Side-chain replacements in a minibinder against a YbbR-like protein

The target was a YbbR-like protein from Desulfobacterales, possibly a single domain of it.

Target sequence: MLQGNLQKFADIRPKRIILRGSPGQTIKAQVEITPRIKYPFKIISAMATQRKYIKFSIADAKKSNSGSYVLTVENLKKEIGRYNDVIYLKTDSKLRPAIPIYVIGNILSIPSNREK

Starting minibinder sequence: DLELKILKKLMSLAQKIINFLFYLIEKSGGGDDDDDLRKRLLKLIQKAQGIVDYLYDLIEEREERNRKRRRRRRRRRRRRRRRIRREE

Folding the sequences together gives this model.
Amino acid sequence: MLQGNLQKFADIRPKRIILRGSPGQTIKAQVEITPRIKYPFKIISAMATQRKYIKFSIADAKKSNSGSYVLTVENLKKEIGRYNDVIYLKTDSKLRPAIPIYVIGNILSIPSNREK
Amino acid sequence: DLELKILKKLMSLAQKIINFLFYLIEKSGGGDDDDDLRKRLLKLIQKAQGIVDYLYDLIEEREERNRKRRRRRRRRRRRRRRRIRREE
């Protein structure tokens, strides 16, 4: 919803988080959020809608360019299956006080011996 | 431009609603008993953000039309002034 308008206010790379792997693996992904120069803002906090299958943290980017943020998301699902979640970033922006970061989890078996 | 003022006030109200909805989520904490409320409030935030985006686009469109009208009026004034000088 309205992802074209969001690009006007922030550069989000990648555009969504995909957590793909197998049960028992550590599965993490990151997204970098950079405010556009024309529309500066700070991220105040982050909260997930479902919260069931992920944990996450957000921090200032440690790259030479200040003003960016890195959101790190880790899968917590222990069984095969798919899930979706949305992490809302609360900001001090008048134009984008809420930024959605979409998360897709896809936990698959490793093809091996007698597994079905 | 009264319509533009109204649009800006409506957008400001939607922004305040989003901030208030975040406040309600934060006040309720993160307990399991409040999980359904938090999900409902986040859905309301999503909808209110859509309203802000929509109003922002309307405001930009109207401001662009007003800039175009001002450019046309300035050109017409210049043409009238040139005609008057020639008639003198």

All structures and binding outcomes described here were predicted by computation, and none was measured.

Trial 1. The replacement Tyr56→Lys altered a residue in the binder's second helix that lay against target Phe9 and Leu95 and hydrogen-bonded to Tyr39. It rendered the binder far less adherent to the target in the prediction. Lysine still touched Phe9, but lost the other contacts and brought a positive charge near target Lys8, where repulsion probably added to the cost.

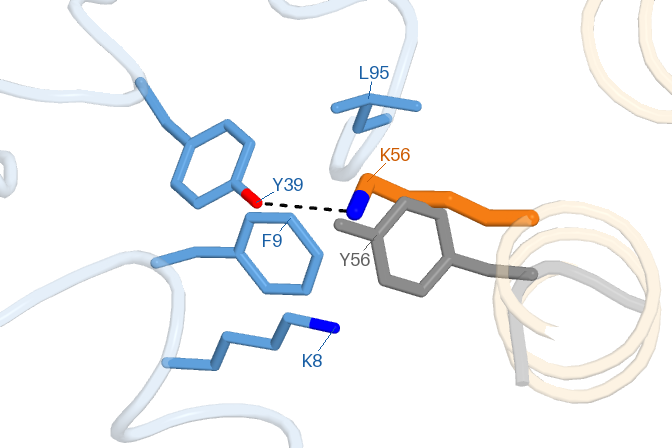
Tyr56→Lys beside target Lys8, Phe9, Tyr39 and Leu95, with the old side chain gray, the new one orange and target residues blue. Dashes in these pictures mark polar contacts in a single prediction; some don't hold up in repeat predictions, and the text doesn't count them.

Trial 2. Asp53→Asn neutralized a second-helix residue that touched target Asn5 and formed a salt bridge with Arg96. The variant was predicted to bind more loosely than the parent sequence. Asparagine offered target Arg96 only a hydrogen bond, suggesting that the negative charge itself was valuable.

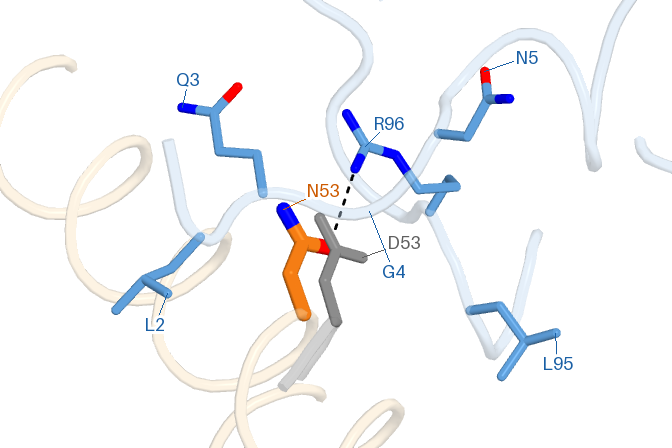
Asp53→Asn near target Asn5, Leu95 and Arg96.

Trial 3. Ile18→Thr/Ile25→Arg changed first-helix residues that rested on target Pro97 and Met47, respectively. The variant behaved in the model as a severely compromised binder. No reliable binding arrangement emerged. Polar side chains probably suited these nonpolar surfaces poorly, although the two effects could not be separated.

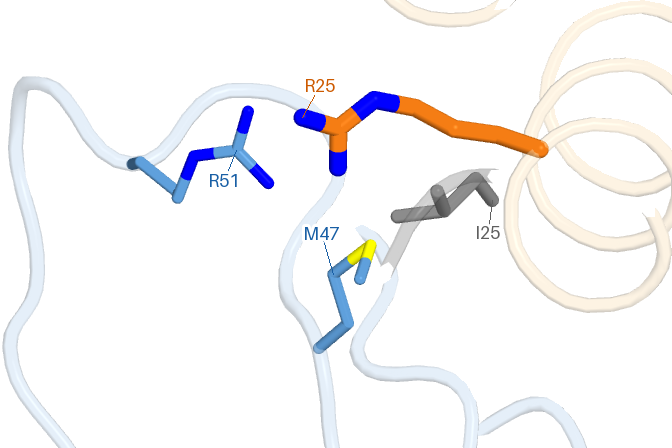
Ile25→Arg beside target Met47 and Arg51.

Trial 4. Gln46→Met/Gln49→Met replaced second-helix glutamines, the first hydrogen-bonded to target Tyr88, the second touching Arg96 and bonded to the backbone of Leu95 and Ala98. With this pair, the modelled binder appeared to hold the target less tightly. Binder Met46 lay against target Tyr88, and Met49 against target Arg96, Pro97 and Ala98. Nonpolar contact apparently did not repay the lost hydrogen bonds.

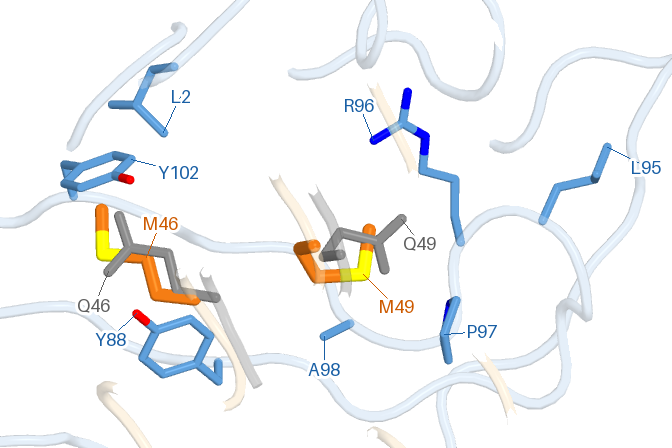
Gln46→Met/Gln49→Met near target Tyr88, Leu95, Arg96, Pro97 and Ala98.

Trial 5. Asn19→Tyr enlarged a first-helix residue that only grazed target Pro97. Where this replacement was made, predicted affinity climbed, and the variant became the parent sequence. Tyrosine settled against target Pro97 and hydrogen-bonded to the backbone of Thr91 and Ser93, while binder Gln46 gained packing against target Tyr88. The longer side chain probably helped by joining a broad contact surface to a hydroxyl that could reach the target's backbone.

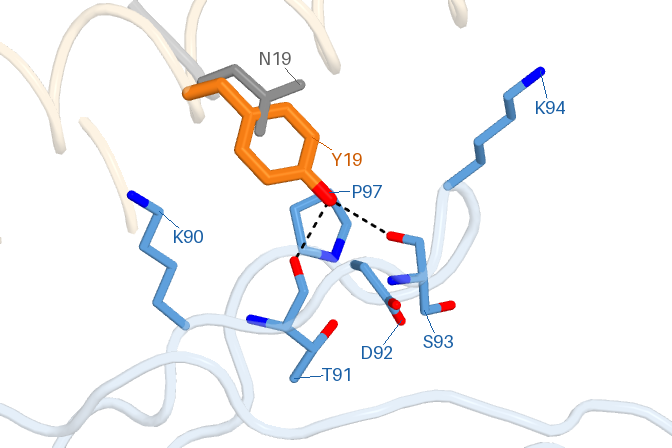
Asn19→Tyr beside target Thr91, Ser93 and Pro97.

Trial 6. Phe22→Leu removed a first-helix ring that contacted target Met47, Lys90 and Ala98. The complex was expected to form far less readily. Leucine touched target Tyr88, Lys90 and Ala98 but not Met47, which binder Glu26 now contacted. Binder Asp35, Arg38 and Lys39 also lost polar links to target Arg51, Ala48 and Gln50, respectively. The ring may therefore have both filled this site and positioned the neighbouring contacts.

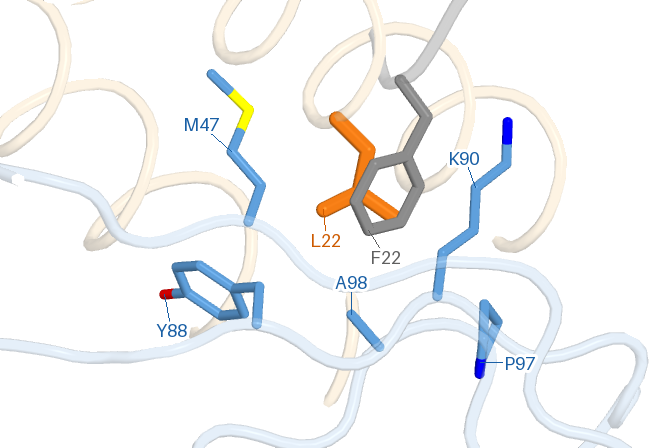
Phe22→Leu among target Met47, Tyr88, Lys90 and Ala98.

Trial 7. Arg38→Lys altered a second-helix residue that hydrogen-bonded to the backbone of target Ala48 and lay against Arg51 despite their like charges. The replacement made the binder less adherent in the model. Lysine kept the hydrogen bond and the unfavorable charge pairing but lost the packing. Arginine's flat guanidinium group, which can stack on another arginine, was probably the better fit.

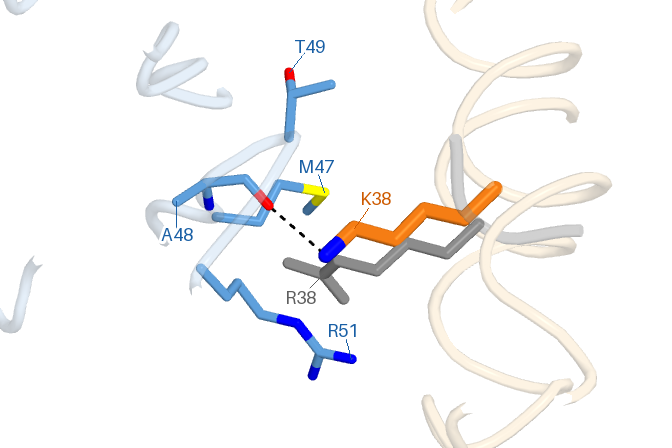
Arg38→Lys beside target Ala48, Thr49 and Arg51.

Trial 8. Leu42→Tyr enlarged a second-helix residue seated against target Met47, Thr49 and Tyr88. Predicted binding was looser than for the parent sequence. Tyrosine retained target Thr49 and Tyr88, but neither it nor binder Ile25 touched Met47, and binder Arg38 lost its hold on target Ala48 and Arg51. Despite added contacts from binder Tyr19 and Val52, the ring seemed too bulky for this site.

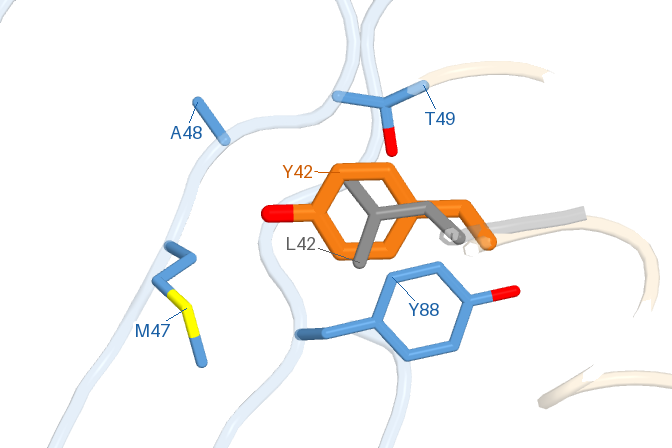
Leu42→Tyr among target Met47, Thr49 and Tyr88.

Trial 9. Met11→Trp/Ile18→Leu changed first-helix residues that, respectively, brushed target Leu95 and rested on Pro97. The variant behaved computationally as a much poorer binder. The prediction gave no dependable complex. Tryptophan may have crowded the interface, or leucine may have fitted the proline less well, but neither was tested alone.

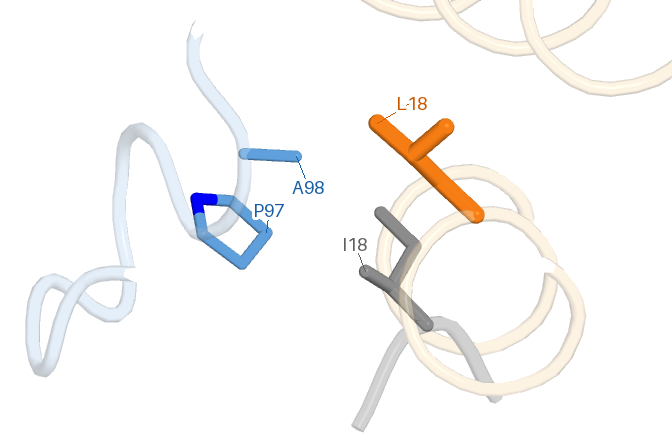
Ile18→Leu beside target Pro97 and Ala98.

Trial 10. Gln49→Lys replaced the binder amide that bonded to the backbone of target Leu95 and Ala98 and lay against Arg96. With lysine, the binder appeared in the prediction to bind far less tightly. It could not be placed on the target with confidence. Glutamine both donates and accepts hydrogen bonds, whereas lysine only donates, and its charge would probably have been unwelcome beside target Arg96.

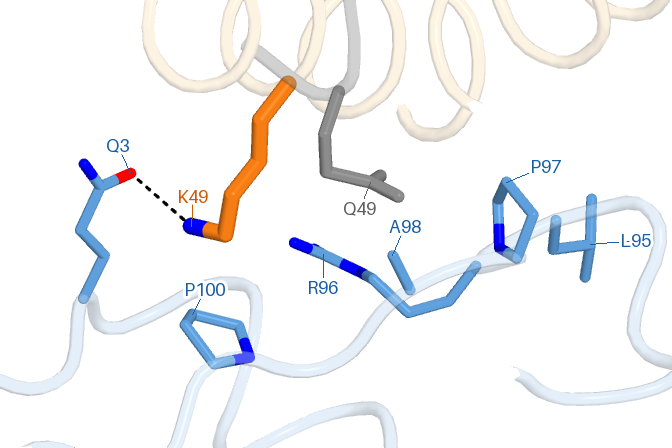
Gln49→Lys near target Leu95, Arg96 and Ala98.

Trial 11. Arg86→Asp reversed a charge near the binder's C-terminus, where the arginine had no persistent target contact. Predicted affinity was essentially preserved, and the parent sequence was retained. Aspartate likewise stayed clear of the target, which probably explained the indifference to charge.

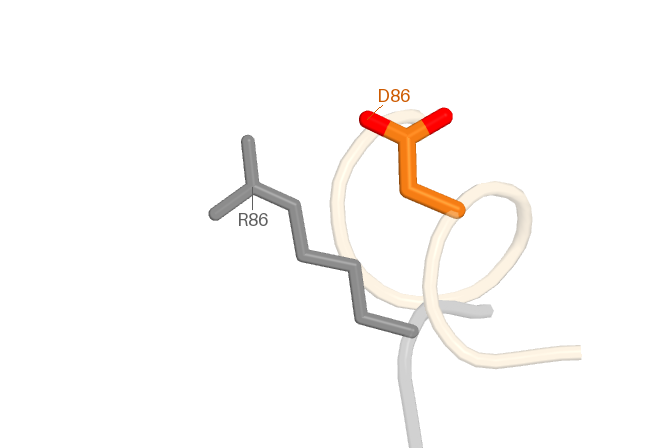
Arg86→Asp, with no target residue close enough to be drawn.

Trial 12. Gln15→Asn/Tyr56→Asp replaced a first-helix glutamine that touched target Lys94 and bonded to its backbone, and the tyrosine lying against target Phe9 and Leu95. The complex was expected to form about as readily as before, and neither replacement was kept. Binder Asn15 maintained the backbone bond and touched target Pro97, while Asp56 formed a hydrogen bond to target Asn5 and a salt bridge with Lys8. Binder Tyr19 gained contacts, but Gln46 lost its packing and Gln49 its backbone bonds. Gains and losses may have balanced, with an acid suiting the neighbourhood of target Lys8 better than lysine had.

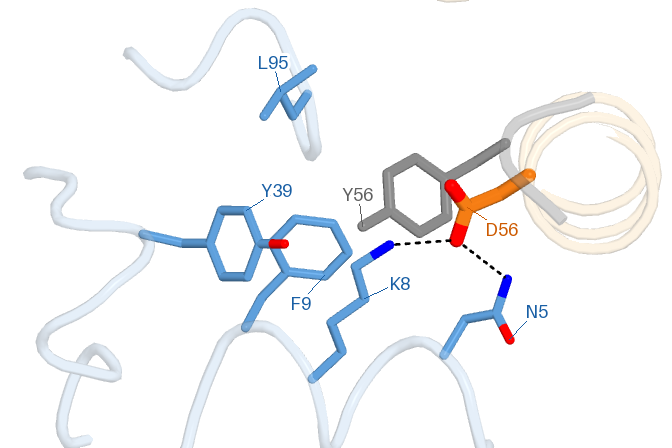
Tyr56→Asp near target Asn5, Lys8, Phe9 and Leu95.

Trial 13. Ile25→Met substituted a flexible chain for the branched binder residue resting on target Met47. This left the binder far less adherent in the model. Methionine still touched target Met47, but binder Leu42 no longer did, and binder Lys39 lost its hydrogen bond to target Gln50. Isoleucine's compact shape may have organized this patch, although these small changes did not fully explain so large a decline.

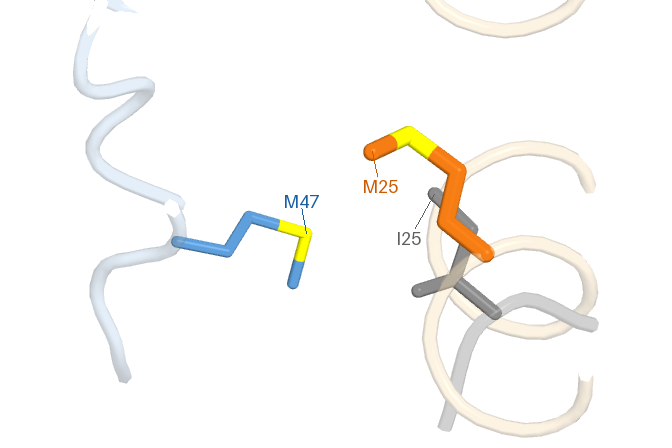
Ile25→Met beside target Met47.

Trial 14. Gln15→Ala/Gln46→His replaced the binder glutamine that touched and hydrogen-bonded to target Lys94, and the one lying against target Tyr88. The variant was predicted to bind more tightly and became the parent sequence, retaining Tyr19. Binder Ala15 still touched target Lys94 without the hydrogen bond, while His46 both packed against and hydrogen-bonded to target Tyr88. Binder Met11 and Tyr19 gained packing against target Leu95 and Thr91, respectively. A polar ring plausibly suited the tyrosine, and alanine may have allowed a closer approach, but the credit belonged to the pair.

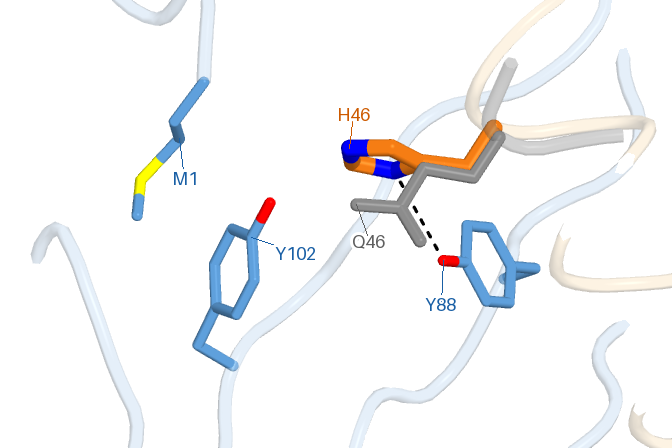
Gln46→His beside target Tyr88 and Tyr102.

Trial 15. Phe22→Leu/Lys39→Arg changed the ring contacting target Met47, Lys90 and Ala98, together with a second-helix lysine that touched target Thr49 and Gln50 and bonded to the latter. The variant behaved as a compromised binder in the calculation. Binder Leu22 and Leu42 both lacked contact with target Met47, and Arg39 merely grazed target Thr49. Binder Asp35 and Arg38 again lost their links to target Arg51 and Ala48. The resemblance to trial 6 suggested that losing the ring contributed.

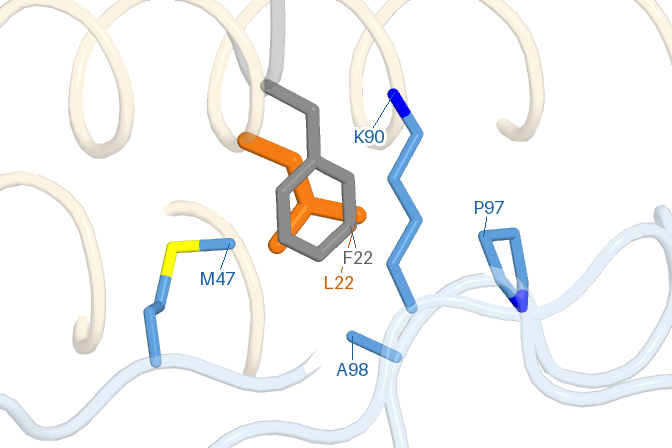
Phe22→Leu near target Met47, Lys90 and Ala98.

Trial 16. Phe22→Leu was next made alone in the current parent sequence, where the ring still met target Met47, Lys90 and Ala98. With it, the modelled binder appeared to hold the target far less tightly. Leucine again exchanged target Met47 for Tyr88, and the same links from binder Asp35 and Arg38 disappeared. New hydrogen bonds from the backbone of binder Ile25 and Ser28 to target Arg51 evidently did not compensate, reinforcing the inference that this site needed the larger ring.

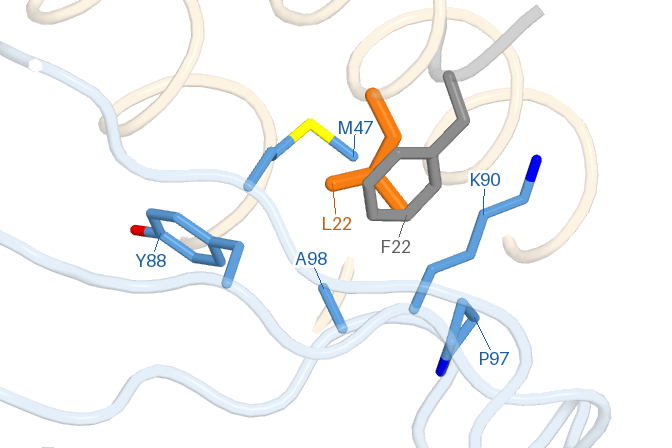
Phe22→Leu among target Met47, Tyr88, Lys90 and Ala98.

Trial 17. Glu3→Ser/Lys68→Leu removed a charge from each binder helix, at positions without lasting target contacts. Computed affinity was about unchanged, and the pair was not carried forward. Neither new residue engaged the target, so their chemistry probably mattered little to the interface.

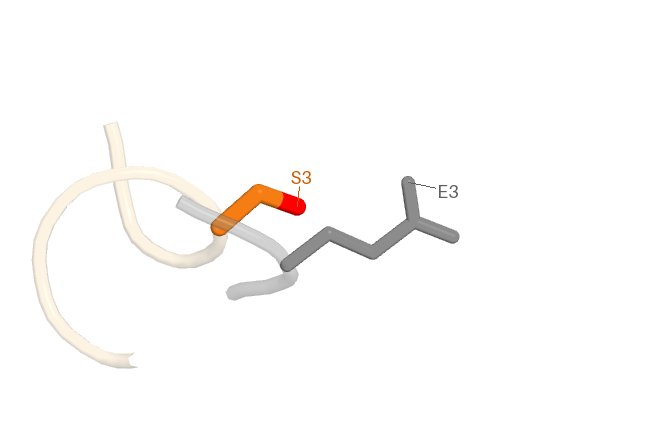
Glu3→Ser, with no target residue near enough to be drawn.

Trial 18. Gly29→Glu/Tyr56→Lys changed a binder loop residue with no stable target contact, and the tyrosine that touched target Phe9 and Leu95 and bonded to Tyr39. The complex was predicted to form less readily. Binder Glu29 made a salt bridge with target Arg51, but Lys56 retained only target Phe9, and binder Gln49 lost its bond to target Leu95. The salt bridge may have softened the penalty seen in trial 1, although the parent sequences also differed.

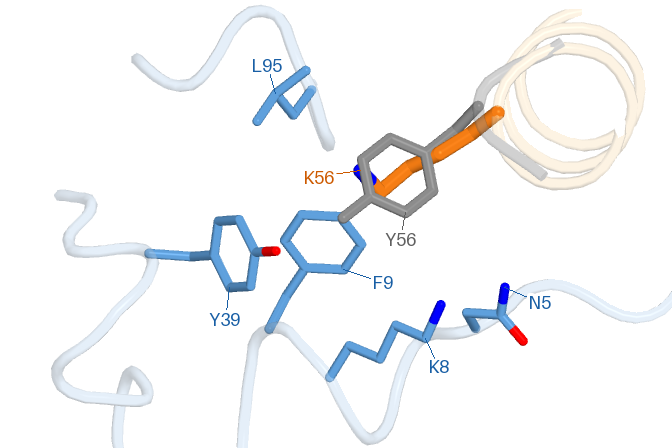
Tyr56→Lys near target Lys8, Phe9, Tyr39 and Leu95.

The best design overall was that of trial 14, carrying Gln15→Ala/Asn19→Tyr/Gln46→His. Its interface was modelled with confidence, and it was predicted to bind far better than the starting design.

Final sequence: DLELKILKKLMSLAAKIIYFLFYLIEKSGGGDDDDDLRKRLLKLIHKAQGIVDYLYDLIEEREERNRKRRRRRRRRRRRRRRRIRREE

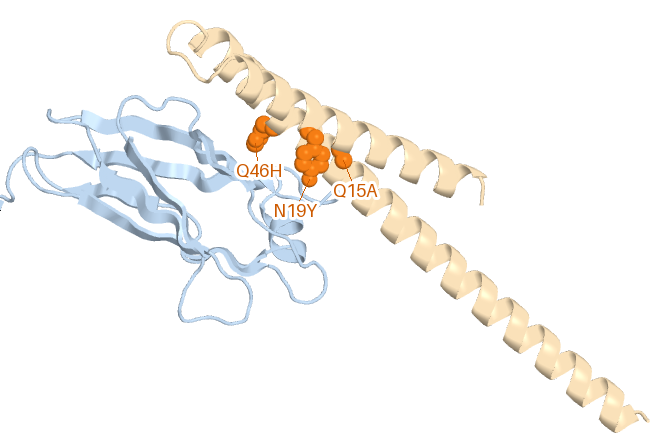
The whole final complex, with the target pale blue, the binder pale orange and the side chains that differ from the start shown as orange spheres.

The predictions favored a closely fitted nonpolar core, with binder Phe22, Ile25 and Leu42 around target Met47. Binder Ile18 on target Pro97 also seemed worth keeping, although it was changed only in pairs. Tyrosine at binder position 19 extended the interface to the backbone of target Thr91 and Ser93, and a small residue at 15 was favored together with histidine at 46, facing target Tyr88.

Around this core, the predictions preferred glutamine at binder position 49 for the target's backbone, an acid at 53 for target Arg96, and arginine at 38 for target Ala48 and Arg51. Position 56 was served by tyrosine, with aspartate tolerated alongside Asn15. Changes at the non-contacting positions 3, 68 and 86 offered no evident gain. The predictions argued against lysine at 38, 49 or 56, a neutral amide at 53, and reshaping the core with leucine at 22, methionine at 25 or tyrosine at 42.